# Substitutions in a minibinder against an EsaB/YukD family protein

The target was an EsaB/YukD family protein from unclassified Bacillota, possibly a single domain of it.

Target sequence: MNSEKILIEINVAGVNRSFDCIVPRTLPARLLCRGFLELVEQSMGIPFGSYRQALLMSERTGRILSPEQTLDDADIDSGDTLYLV

Starting minibinder, 93 residues: MKSFDEKIDDFADYLAEKLPKYAEEKLGMDRDEFAEALREGLSFVAEASKNDPKLRKKGIKVFIMMVDVMIKDMDKEEAEEIKKKAKELKDEA

Predicted starting complex, target first:
């Protein structure tokens, strides 16, 4: 059994769309944000680069992840929704 | 007469001034890094939704949810001041 990755829903603030993503539980939030912004840019043609500093907020726990926290550190479970802001 | 972009800049600076301990202790960001992250997040919402006012207000509402998290442990009177400023920004969107 591989529990290294989990399925989460990314809700991008200001975009009328959510993304289901399978992501490593152990990547820092800063790298996750960078990857999600690249995904949004490629998927929707939005010209904002992945270089901007974005924050992740858990819908379930109401916590904002620090850039160095992982999903494990923030107690994020499979099926959770994260807002990308 | 301020543009909405200028109002975003002012609000981001305001929050960074009010929440420097949160930025440093919870996010590991200095004041300038925190203000930039806030400004860029709000600017993204405004740009991505500029042709859809309902979507724009919805996106700003999510940002305000994030602000509510940041001020949760703050003095109640100071937290209410910040909530009023955030609502003013949303109403102007």
């Amino acid at each position: 059994m591989n529990s290294e990755k989990i399925l989460i829903e990314i809700n991008v603030a200001g975009v009328n769309r959510s993304f289901d993503c399978i992501v490593p539980r152990t990547l820092p939030a800063r790298l996750l944000c960078r990857g999600f912004l690249e995904l949004v840019e490629q998927s929707m043609g939005i010209p904002f680069g992945s270089y901007r500093q974005a924050l992740l907020m858990s819908e379930r726990t109401g916590r904002i992840l620090s850039p160095e926290q992982t999903l494990d550190d923030a107690d994020i479970d499979s099926g959770d929704t994260l807002y990308l802001v | 007469m301020k543009s909405f972009d200028e109002k975003i800049d002012d609000f981001a600076d305001y929050l960074a001034e009010k929440l420097p301990k949160y930025a440093e202790e919870k996010l590991g960001m200095d004041r300038d890094e925190f203000a930039e992250a806030l400004r860029e997040g709000l600017s993204f919402v405004a740009e991505a939704s500029k042709n859809d006012p309902k979507l724009r207000k919805k996106g700003i509402k999510v940002f305000i949810m994030m602000v509510d998290v940041m001020i949760k442990d703050m003095d109640k009177e100071e937290a209410e001041e910040i909530k009023k400023k955030a609502k003013e920004l949303k109403d102007e969107a």

The site combined a largely hydrophobic strand surface, including target L55, M57, Y83 and V85, with loops around G14, F48 and I64. The binder faced it mainly through helices 3 and 4. No binder was made or assayed, and all structures and outcomes here were computed.

Each trial put one substitution into the parent sequence, meaning the best design up to that point.

## Trial 1: S49Q

Binder S49, in helix 3, only grazed target G14. The S49Q change decreased the predicted affinity. Glutamine hydrogen-bonded to the G14 backbone and leaned on target V15, so the added contacts did not explain the decline. Serine stayed.

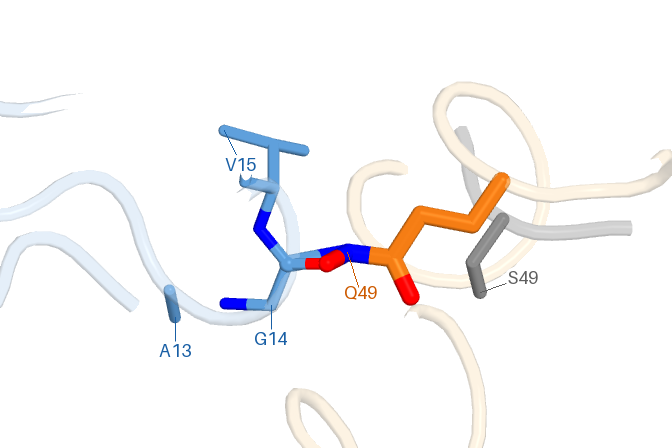
S49Q near target A13, G14 and V15, with the old side chain gray, the new one orange and target residues blue. These views use one predicted model apiece and draw its polar contacts as dashes; a bond that most other predictions lack is treated as absent in the text.

## Trial 2: V62I

Binder V62, in helix 4, rested against target A13 and Y83. Predicted affinity went up with V62I. Isoleucine kept the same partners, and its extra carbon probably filled the space between them better, although binder L27 lost touch with target S66. V62I entered the parent sequence.

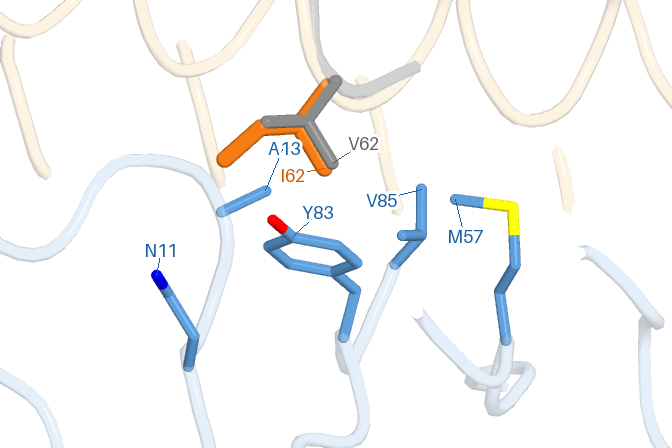
V62I among target N11, A13, M57, Y83 and V85.

## Trial 3: F63G

Binder F63, in helix 4, lay against target V85. F63G strongly disfavored binding in the prediction, and the binder could no longer be placed reliably. Glycine removed the hydrophobic ring and may also have loosened the helix. Phenylalanine was retained.

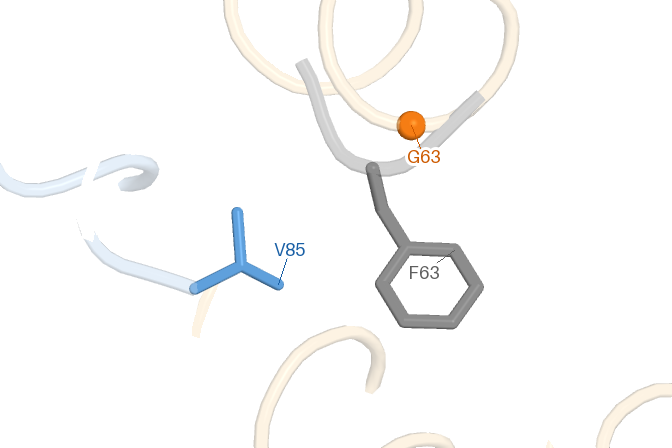
F63G beside target V85.

## Trial 4: Y22V

Binder Y22, in helix 2, brushed target I64. Once Y22V was made, the modelled interaction was undermined. Valine made no consistent target contact, and binder E40 lost its contact with target Y51 and its hydrogen bond to the R52 backbone. Valine was probably too short to replace the ring, and it was dropped.

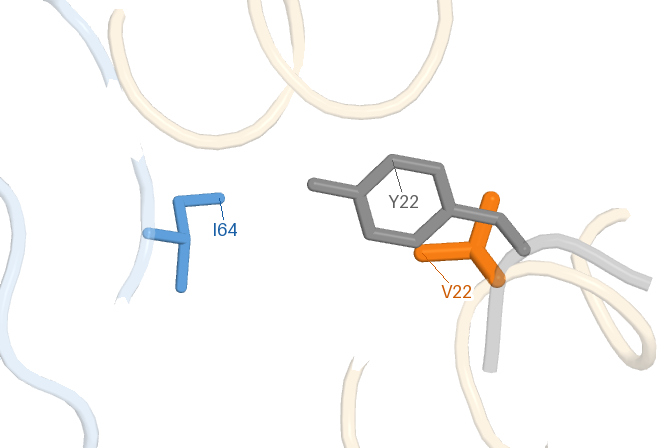
Y22V beside target I64.

## Trial 5: E40I

Binder E40, in helix 3, sat against target Y51 and hydrogen-bonded to the backbone of R52 and Q53. Carrying E40I, the binder was greatly impaired in predicted binding. Isoleucine touched target R52 but formed neither bond, while binder F44 traded target V15 and Y51 for V40. Losing the polar anchor was the likely cause. Glutamate remained.

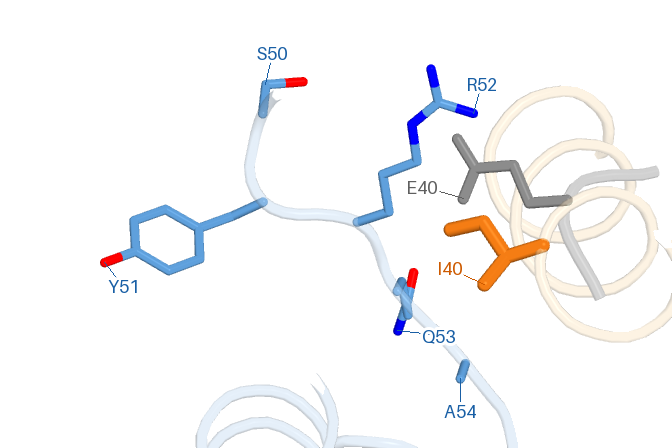
E40I alongside target S50, Y51, R52, Q53 and A54.

## Trial 6: V69Y

Binder V69, in helix 4, nestled against target G62 and I64. With V69Y, the binder was predicted to grip the target less well. Tyrosine also reached target R63, and the backbone of binder K26 bonded to target S66. However, binder E40 lost its backbone hydrogen bonds and binder M65 left target Y83, suggesting that the bulky ring shifted the fit. Valine was kept.

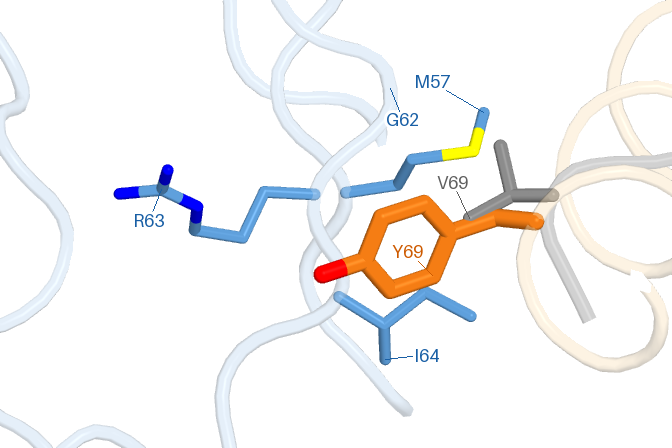
V69Y near target M57, G62, R63 and I64.

## Trial 7: S43H

Binder S43, in helix 3, had no persistent contact with the target. The S43H change increased the computed affinity. Histidine had no lasting contact either, so the contacts offered no explanation. S43H joined V62I in the parent sequence.

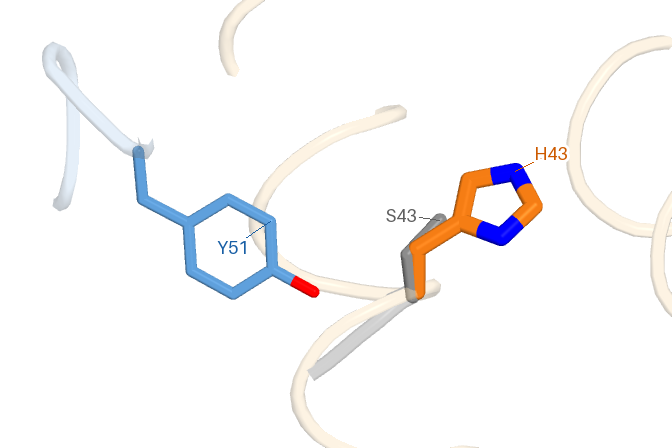
S43H near target Y51.

## Trial 8: M66G

Binder M66, in helix 4, lay among target L55, M57, I64 and V85. Predicted affinity fell sharply with M66G, and no dependable bound arrangement emerged. Removing the side chain presumably left this hydrophobic patch unfilled. The parent sequence kept methionine.

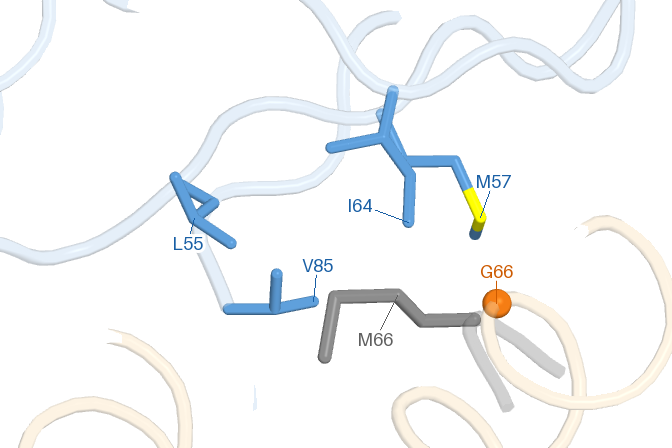
M66G amid target L55, M57, I64 and V85.

## Trial 9: E40F

Binder E40 still contacted target Y51 and bonded to the R52 and Q53 backbone. E40F heavily disfavored modelled binding. The ring met target L37 and Y51, while binder F44 lost those same partners and touched target V40. Like isoleucine, phenylalanine could not replace the hydrogen bonds, and it may also have crowded F44. It was discarded.

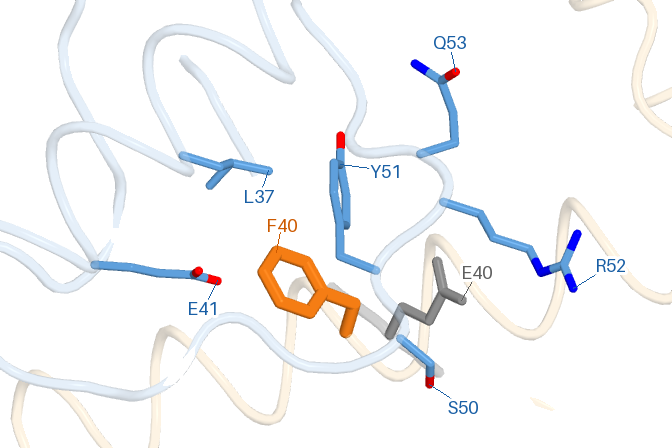
E40F near target L37, E41, Y51, R52 and Q53.

## Trial 10: Y22F

Binder Y22 made only glancing contact with target I64. After Y22F, the predicted interaction was about as strong as in the parent sequence. Phenylalanine settled against I64 and binder K26 gained hydrogen bonds to target I64 and S66, but binder M66 lost I64. Together with Y22V, this suggested that the ring mattered more than the hydroxyl. Tyrosine stayed.

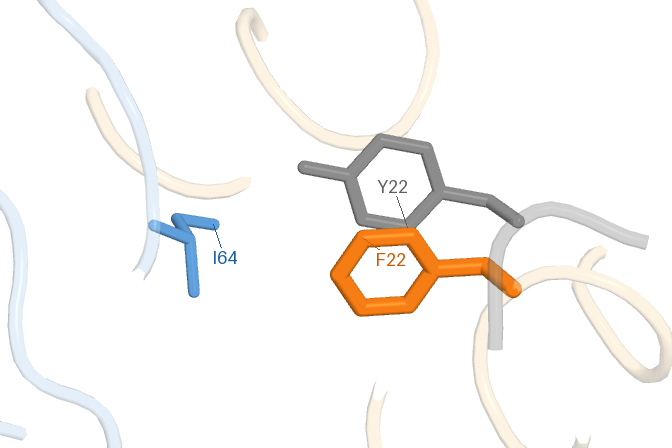
Y22F next to target I64.

## Trial 11: A48G

Binder A48, in helix 3, fitted against target G14. Carrying A48G, the binder was much poorer in computed binding. Glycine merely skimmed target G14, V15 and I46. Binder F44 lost target V15 and I46, and binder L55 lost G14. The methyl group probably steadied both the helix and this close fit, and alanine was retained.

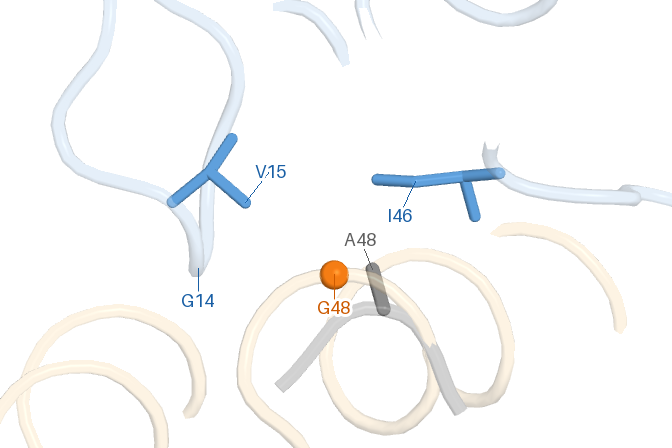
A48G facing target G14, V15 and I46.

## Trial 12: M65I

Binder M65, in helix 4, spanned target M57 and Y83. With M65I, the binder was expected to hold the target more weakly. Isoleucine kept M57 but lost Y83, probably because the branched side chain lacked methionine's reach. The substitution was not kept.

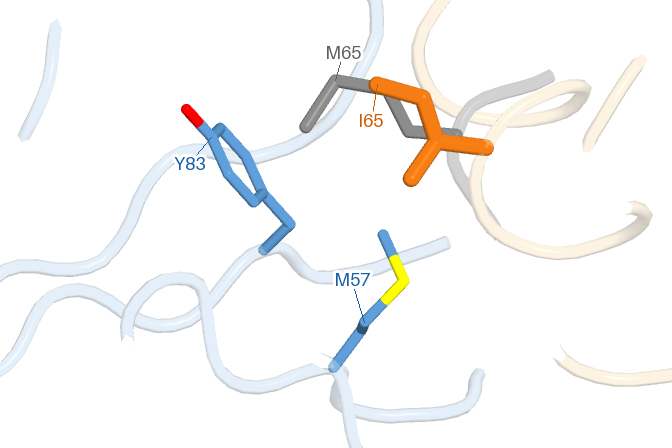
M65I beside target M57 and Y83.

## Trial 13: M66N

Binder M66 covered the patch formed by target L55, M57, I64 and V85. The M66N change greatly decreased the predicted affinity, leaving the binder's position uncertain. Asparagine is short and polar and, like glycine, probably could not supply the hydrophobic bulk this patch needed. Methionine again remained.

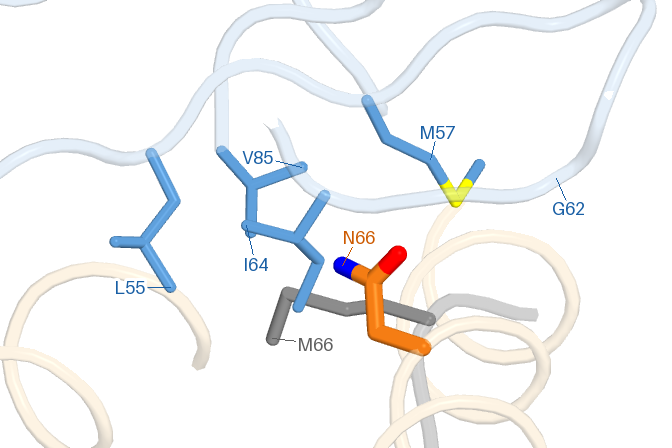
M66N among target L55, M57, G62, I64 and V85.

## Trial 14: L55K

Binder L55, in helix 4, rested on the target loop at G14, V15 and N16. Computed affinity dropped steeply with L55K. Lysine found no stable target contact, and binder F44 lost target L37. The charged side chain likely preferred solvent to this uncharged loop. Leucine was kept.

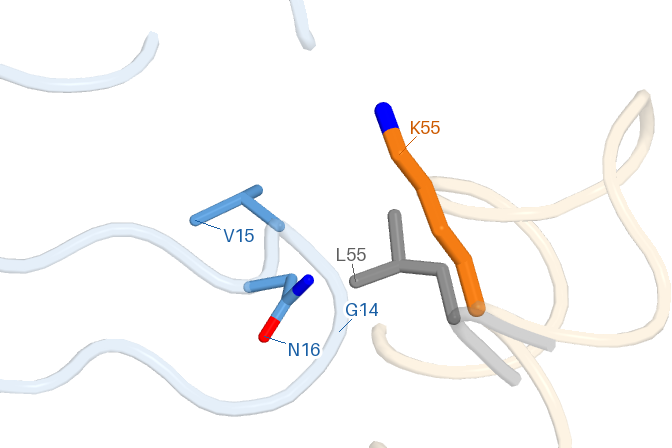
L55K by target G14, V15 and N16.

## Trial 15: M70V

Binder M70, in helix 4, leaned on target I64. M70V disfavored binding in the model. Valine scarcely reached I64. Binder L27 and M29 gained target contacts, but binder E40 lost target Y51 and its bond to R52, and binder F44 lost target L37. The shorter side chain may have let the binder tilt, and it was not carried forward.

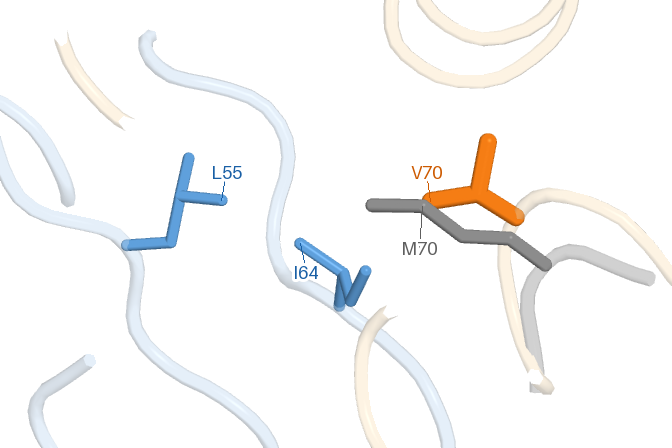
M70V near target L55 and I64.

## Trial 16: F44R

Binder F44, in helix 3, contacted target V12, V15, L37, I46, F48 and Y51. Once F44R was made, the predicted interaction was greatly strengthened. Arginine kept L37, F48 and Y51, gave up the others, added A54 and hydrogen-bonded to the backbone of Q53 and V85. Binder L27, E36 and E40 also gained contacts with target S66, Q53 and R52, respectively. Arginine's aliphatic stem probably preserved enough packing while its guanidinium satisfied backbone oxygens that a phenyl ring could not. F44R entered the parent sequence.

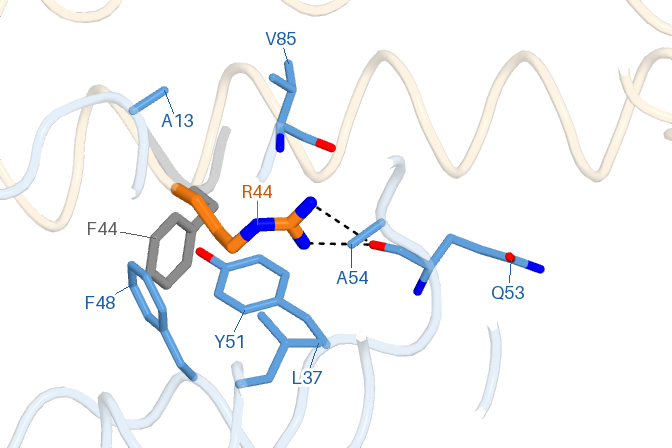
F44R among target A13, L37, F48, Y51, Q53, A54 and V85.

## The resulting design

The best design carried S43H, F44R and V62I. It was predicted to bind far better than the starting minibinder, through a confidently modelled interface.

Final sequence: MKSFDEKIDDFADYLAEKLPKYAEEKLGMDRDEFAEALREGLHRVAEASKNDPKLRKKGIKIFIMMVDVMIKDMDKEEAEEIKKKAKELKDEA

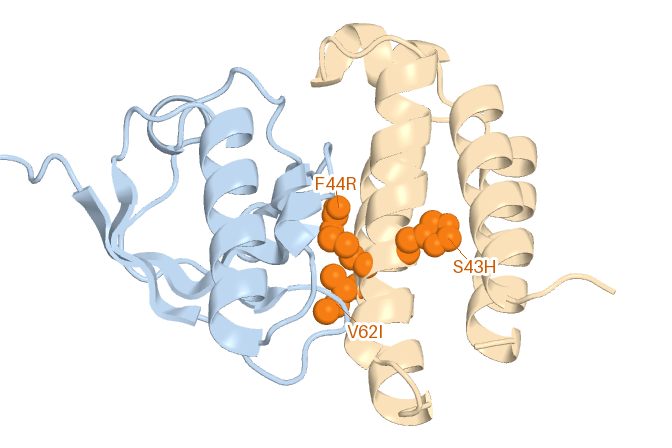
The final complex, with the target pale blue, the binder pale orange and side chains that differ from the start as orange spheres.

## What this target wants from a binder

On binder helix 4, the predictions favored hydrophobic side chains of well-matched size. M66 covered target L55, M57, I64 and V85, supported by F63 and I62, with methionine's reach preferred at 65 and 70 and compact valine at 69. Binder L55 and A48 fitted the target's G14 loop.

On helix 3, they favored hydrogen bonds to the target backbone, from glutamate at 40 to R52 and Q53, and from arginine at 44 to Q53 and V85. They also preferred histidine to serine at 43, for unclear reasons, and accepted either tyrosine or phenylalanine at 22 in helix 2.

The predictions argued against glycine at binder positions 48, 63 and 66, asparagine at 66, lysine at 55 and hydrophobic replacements at 40. Shorter, branched side chains at 22, 65 and 70 were also disfavored, as were glutamine at 49 and tyrosine at 69, despite the new contacts those larger residues made.